# Fitting a helical binder to a DUF3127 domain

The site on this DUF3127 domain-containing protein poses a mixed chemical problem. Its strands present aromatic rings alongside charged side chains and backbone groups, so a binder must cover greasy surfaces without leaving buried polar atoms unpaired.

Target sequence: MEVTGKIKVVGAEQQISASFKKRELVVTTDEQYPQSIMIEFVQDKADLLNSYNVGEDVKVSINLGGREWVNPQGETKYFNSIKGWRIERLATAQAPSPQSPPMPTAETFEPAVSFKEEEHDDLPF

Starting binder, 84 residues: SPYVERAVQAFVDYVMDELDEAEDEEEVNDVASDGVKIAKDFADEYDAEEVKELLKNYIENSDNPRHRKVFKILYDVAEDKVNS

Modelled complex:
């Protein structure tokens, strides 16, 4: 099972215990109605993300997980997970990498992305 | 605790995926050995009774003999910590 799209977020490593870690990757799919899909990379798979940056086009191999869990109150709950085990670059290069911050020449500047901009999508709330 | 539940869920998912990818018993034993090291750290860093009970729930809800075998080993690690 595969997810194809552009990297939106490369999460920092999360140390869950002394011997257990994960990273989260968010990919915007290139479907007719794009989706932002969060994919977990656990343990050694987290290291696969070390060479990837926001804006790259990738194909991510995933496993869907689903577990039933009965809480102490006897309620049955279900959770799903999307787990990455392979990532590879696609040949379409285009998005600027995060290490190339989008600078207009204009000097300057501060990397304050709060410089508004369009999209107008600061949250409406 | 919801945090411990999420942490154990991520660990269980990892072990199940590694077991499903194992091609022979040697790889299964490697997954089990790795899982024991991780389970010991969970039992030391979190409430060992809670870790044990969460692992028990996953054993009881699994139909996969390979998963049940390995998770019993991990459960015993947490139980040993509880009893020490």
């Amino acid at each position: 099972m595969e997810v194809t799209g552009k990297i939106k977020v490369v999460g920092a490593e999360q140390q869950i215990s002394a011997s257990f870690k994960k990273r989260e990757l968010v990919v915007t799919t290139d479907e007719q109605y794009p989706q932002s899909i969060m994919i977990e990379f656990v343990q050694d798979k987290a290291d696969l993300l070390n060479s990837y940056n926001v804006g790259e086009d990738v194909k991510v191999s995933i496993n869907l997980g689903g577990r039933e869990w009965v809480n102490p109150q006897g309620e049955t709950k279900y959770f799903n997970s999307i787990k990455g085990w392979r990532i590879e670059r696609l040949a379409t290069a285009q998005a600027p990498s995060p290490q190339s911050p989008p600078m207009p020449t204009a000097e300057t500047f501060e990397p304050a992305v709060s410089f508004k901009e369009e999209e107008h999508d600061d949250l409406p709330f | 605790s919801p945090y411990v539940e999420r942490a154990v869920q991520a660990f269980v998912d990892y072990v199940m995926d590694e077991l499903d990818e194992a091609e022979d018993e040697e790889e299964v034993n490697d997954v089990a050995s790795d899982g024991v090291k991780i389970a010991k750290d969970f039992a030391d860093e979190y409430d060992a009774e809670e870790v044990k009970e969460l692992l028990k729930n996953y054993i009881e809800n699994s139909d996969n003999p390979r998963h049940r075998k390995v998770f019993k080993i991990l459960y015993d690690v947490a139980e040993d910590k509880v009893n020490s």

Every structure and outcome here is computed, and none is measured. Each trial modifies the incumbent, the best design so far. Residues belong to the binder unless labelled as the target's.

## Trial 1: V4->T, Q9->Y, N61->Q

V4 has no steady contact, Q9 rests on target F79, and N61 grazes target E68 and V70. Which way do these swaps move binding?

Result: Upward, in the prediction, and all three carry forward. Y9 spans target R67, W69 and F79, while Q61 hydrogen-bonds to the backbone of target V70. Either the broader ring or the longer amide could explain the gain.

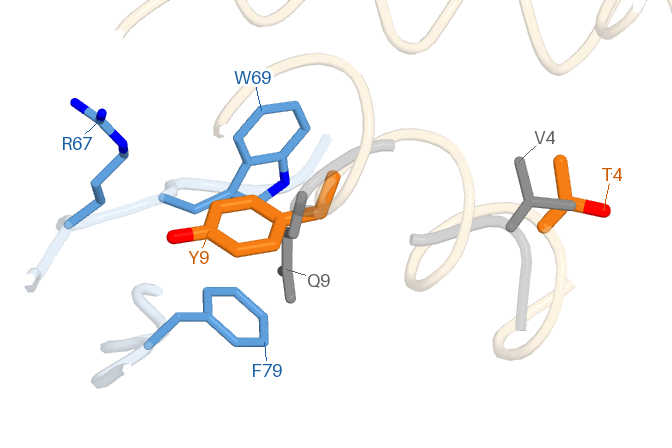
Q9->Y and V4->T with target R67, W69 and F79, showing old side chains in gray, new ones in orange and target residues in blue. In every panel, a dashed line is a polar contact in that particular model; the description keeps to bonds found in a majority of the models.

## Trial 2: F11->S, M16->Y, Q61->Y

F11 brushes target F20, M16 lies against target R67, and Q61 bonds to target V70. How do the swaps affect recognition?

Result: Predicted recognition suffers badly. Both position 61 and N57 lose their backbone bonds to target V70. Shrinking F11 may also loosen the binder's own packing.

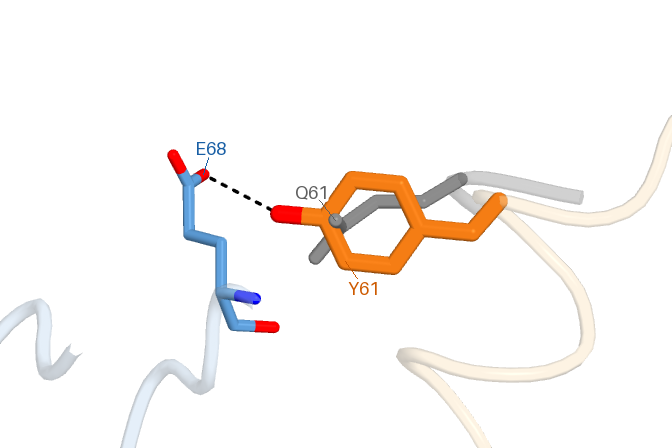
Q61->Y near target E68, with the old binder overlaid on the new pose.

## Trial 3: E5->D, M16->L, E45->I

E5 forms a salt bridge with target K77, M16 meets target R67, and E45 touches target S17 and bonds to the backbone of target A18. What happens to predicted affinity?

Result: It falls sharply. The salt bridge disappears, along with backbone bonds from positions 45, 46 and 61. Aspartate probably reaches too short, and isoleucine's side chain cannot hydrogen-bond.

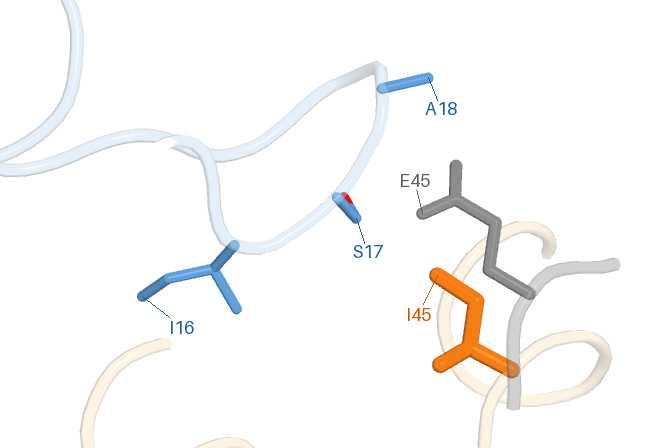
E45->I beside target I16, S17 and A18.

## Trial 4: E5->A, R6->G, F42->I

E5 pairs with target K77, R6 skims target F79, and F42 covers target I16, S17 and F20. Does this variant show enhanced predicted affinity?

Result: No, predicted affinity is greatly diminished. A5 and G6 make no steady contact, and I42 only grazes target S17. Lost coverage is a likely cause, and glycine may also weaken the first helix.

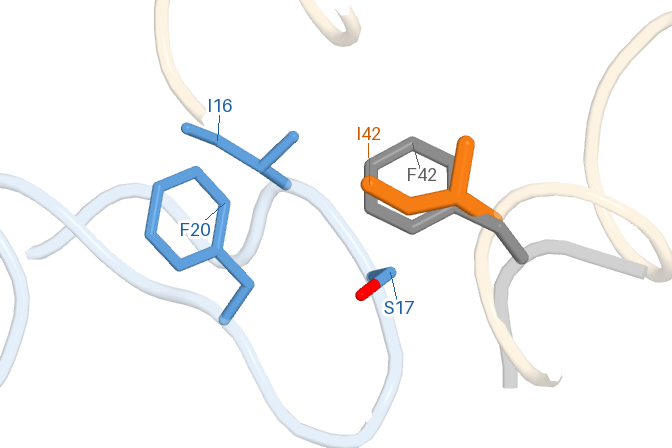
F42->I with target I16, S17 and F20.

## Trial 5: E5->K, I38->M

E5 bridges to target K77, while I38, in the second helix, leans on target F20. Do the swaps favour binding or disfavour it?

Result: They disfavour it, as modelled. K5 just brushes target W69, and M38 shifts to target S19. Reversing the charge removes the salt bridge, and R6 now lies near target K22, which probably repels it.

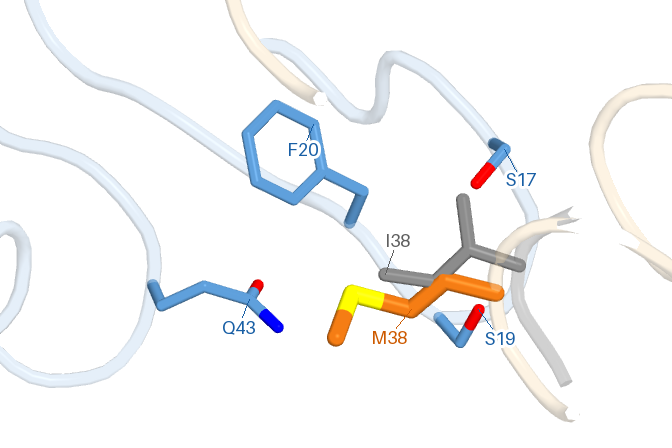
I38->M among target S17, S19, F20 and Q43.

## Trial 6: R6->Q, E53->I

R6 and E53 make only glancing contact with target F79 and P72, respectively. Is weaker binding predicted for this variant?

Result: No, comparable binding is predicted, and the incumbent stays. I53 settles against target P72, while Q6 has no steady partner. These changes may be minor or may cancel.

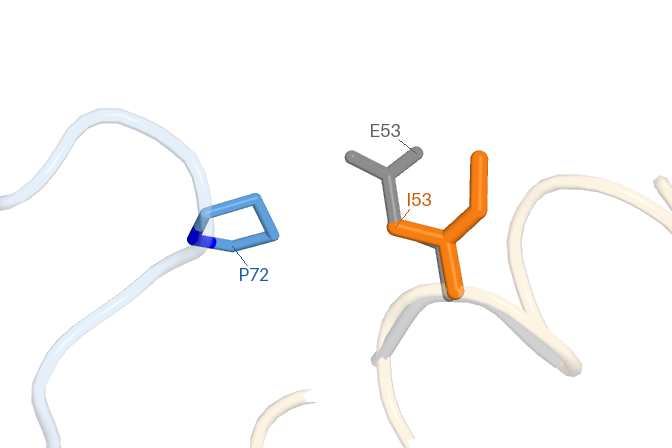
E53->I next to target P72.

## Trial 7: M16->W, N57->I

M16 contacts target R67. N57, in the third helix, bonds to the target's V70 backbone and touches its N71 and P72. In what direction does binding move?

Result: Downward, by prediction. W16 still meets target R67, whereas I57 trades the backbone bond for contact with target W69. That may be a poor exchange, though tryptophan's bulk could also matter.

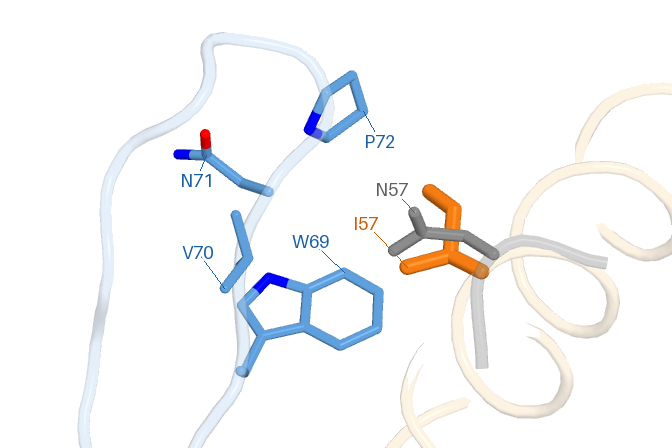
N57->I alongside target W69, V70, N71 and P72.

## Trial 8: F42->I, Q61->D

F42 sits over target I16, S17 and F20, and Q61 bonds to target V70. What is the effect on recognition?

Result: Modelled recognition suffers. I42 again scarcely reaches target S17, and D61 loses steady contact. Two setbacks involving I42 suggest that the ring matters, although neither isolates it.

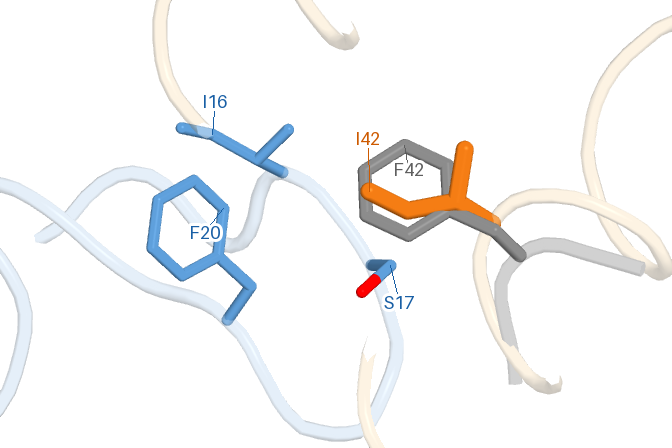
F42->I facing target I16, S17 and F20.

## Trial 9: A10->V, F11->L, Y14->V

A10 grazes target I16 and F20, F11 also skims that ring, and Y14 covers target F20, V42 and Q43. How does predicted affinity change?

Result: It drops steeply. V10 reaches target F20, but L11 disengages and V14 keeps only faint contacts. E45 and Y46 lose their backbone bonds too. Valine is probably too small to replace Y14.

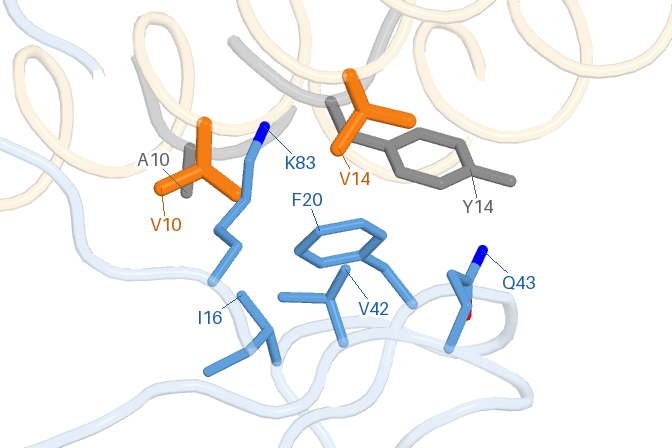
Y14->V and A10->V with target I16, F20, V42, Q43 and K83.

## Trial 10: D41->T, L54->Y

D41 touches target A18 and hydrogen-bonds to target S19, while L54 hardly reaches target W69. Is modelled affinity enhanced over the incumbent?

Result: Yes, predicted affinity is enhanced, and both swaps are kept. T41 bonds to both target S17 and S19, and Y54 lies against target W69 and P72. A hydroxyl that can donate and accept plausibly suits the serines, while the ring may fill a gap.

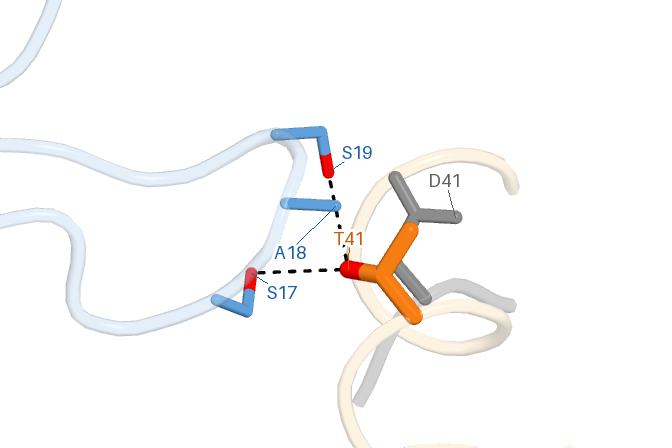
D41->T beside target S17, A18 and S19.

## Trial 11: A10->L, N57->A, Y58->F

A10 skims target I16 and F20, N57 bonds to target V70, and Y58 rests on target W69. Is binding favoured or disfavoured?

Result: Neither, the prediction suggests, so the incumbent stands. L10 meets target F20 and F58 adds target R67, while A57 touches target W69 but loses the backbone bond. Added packing may offset that loss.

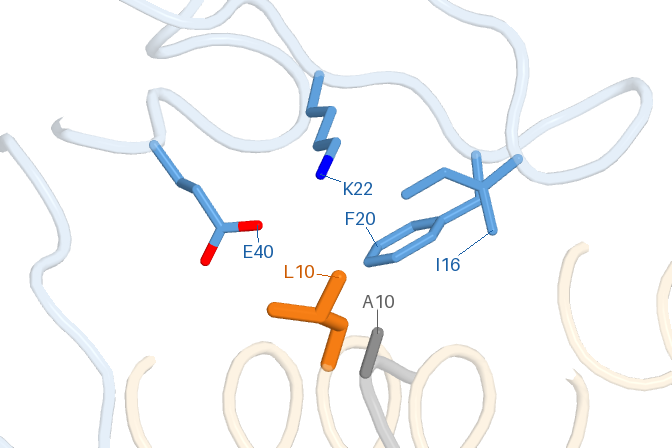
A10->L with target I16, F20, K22 and E40.

## Trial 12: A10->L, Y58->F, D80->A

A10 again starts near target I16 and F20, and Y58 on target W69. D80, in the fourth helix, has no steady target contact. Is weaker binding expected from these swaps?

Result: No, better binding is expected, and this becomes the incumbent. L10 meets target K22, F58 stays on target W69, and R6 gains a salt bridge with target E40. Keeping N57 may explain the difference from trial 11, but A80, still out of contact, could act indirectly.

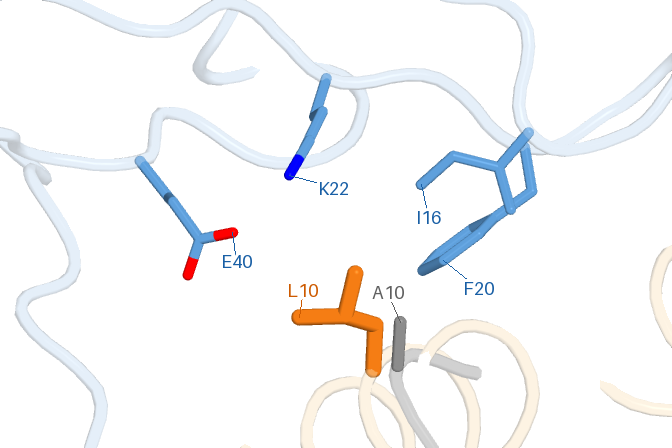
A10->L near target I16, F20, K22 and E40.

## Trial 13: R6->N, V8->L, Y9->I

R6 pairs with target E40, and V8 touches target W69. Y9 spans target R67, W69 and F79, bonding to the last one's backbone. Where do these swaps take binding?

Result: Downward, as computed. N6 loses the salt bridge, L8 disengages, and I9 gives up target R67 and the backbone bond. Shorter reach at positions 6 and 9 is a plausible cause.

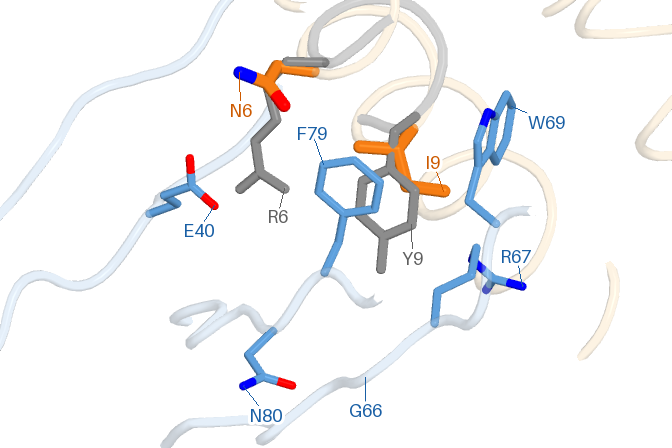
Y9->I and R6->N with target E40, R67, W69 and F79.

## Trial 14: R6->K, Y9->L

R6 bridges to target E40, and Y9 lies across target R67, W69 and F79. How does recognition respond?

Result: Predicted recognition suffers. K6 keeps its charge but finds no steady partner, L9 holds only the two rings, and D13 loses its bridge to target K83. Charge alone may not replace arginine's forked tip.

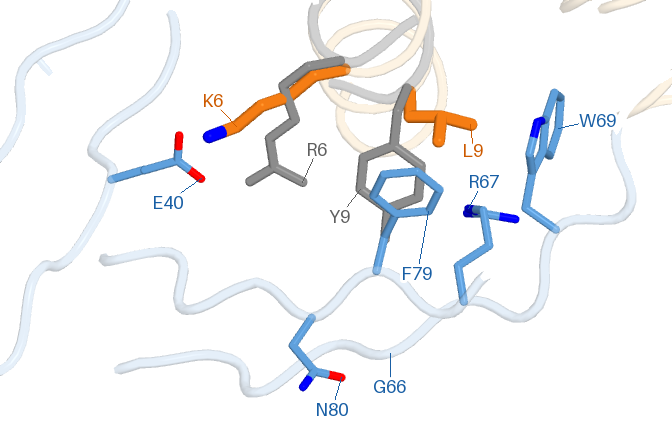
Y9->L and R6->K with target E40, R67, W69 and F79.

## Trial 15: E5->L, L10->Y, E53->F

E5 bonds to target W69 and pairs with target K77, L10 touches target K22, and E53 meets target P72. What becomes of predicted affinity?

Result: It falls. Y10 hydrogen-bonds to target K22 and E40, and F53 stays on target P72, but the salt bridges from positions 5 and 6 vanish. The new contacts apparently fail to repay those losses.

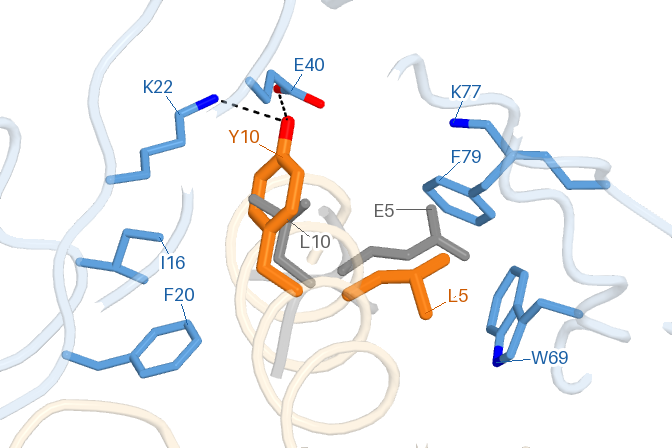
L10->Y and E5->L with target F20, K22, E40, W69 and K77.

## Trial 16: M16->Y, Y46->I

M16 rests on target R67, while Y46, in a loop, touches target I16 and bonds to its backbone. Does this variant improve on the incumbent's computed affinity?

Result: No, predicted affinity is comparable, and neither swap is kept. Y16 retains target R67, while I46 loses the bond. A new bond from R6 to the backbone of target N80 may compensate.

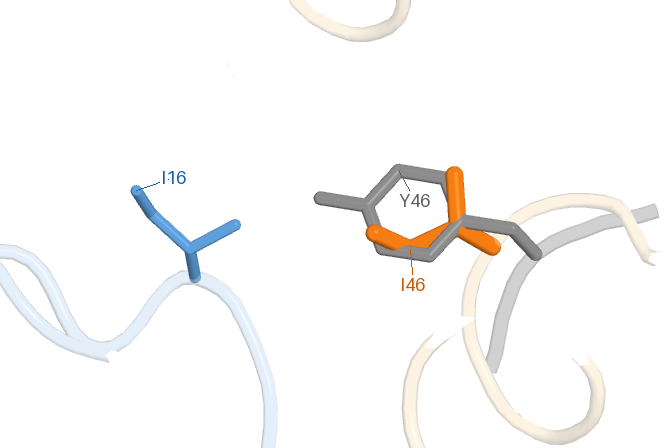
Y46->I beside target I16.

## Trial 17: Y9->M, T41->D, Y54->L

Y9 covers target R67, W69 and F79, T41 bonds to target S17 and S19, and Y54 meets target W69, N71 and P72. Do these swaps favour binding or disfavour it?

Result: Neither, as modelled, and the incumbent remains. M9 keeps the two rings, D41 bonds only to target S19, and L54 retains target W69. R6 gains a bond to the backbone of target N80, but the contacts do not clearly explain why undoing trial 10 is tolerated.

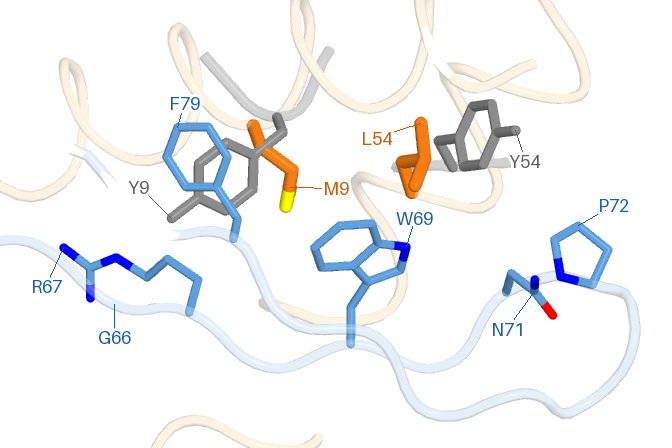
Y9->M and Y54->L with target R67, W69, N71, P72 and F79.

## What this target wants

The best design comes from trial 12 and is predicted to be far better than the start. It carries V4->T, Q9->Y, A10->L, D41->T, L54->Y, Y58->F, N61->Q and D80->A.

Final sequence: SPYTERAVYLFVDYVMDELDEAEDEEEVNDVASDGVKIAKTFADEYDAEEVKEYLKNFIEQSDNPRHRKVFKILYDVAEAKVNS

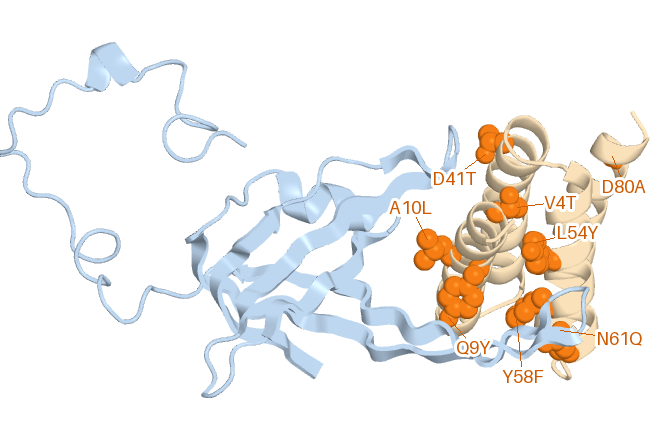
The final complex, with the target pale blue, the binder pale orange and side chains that differ from the start as orange spheres.

Because swaps always come in groups, each position's role is an inference. The predictions favour broad hydrophobic cover on two patches: Y14, I38 and F42 around target F20, and Y9, Y54 and F58 around target W69. Rings look most valuable at 14 and 42, whereas one variant fares comparably without them at 9 and 54.

Around those patches, the predictions favour matched charges: E5 for target K77, R6 for target E40, D13 for target R67, and both D13 and D17 for target K83. They also favour a small hydrogen-bonding residue at 41, glutamate at 45, and amides at 57 and 61 beside the target's backbone. Leucine suits position 10, while 16, 46 and 53 appear more tolerant.

The changes to avoid, on these predictions, are shrinking the rings at 14 and 42, removing or reversing the charge at 5, and trading salt bridges or backbone bonds for greasy contact alone.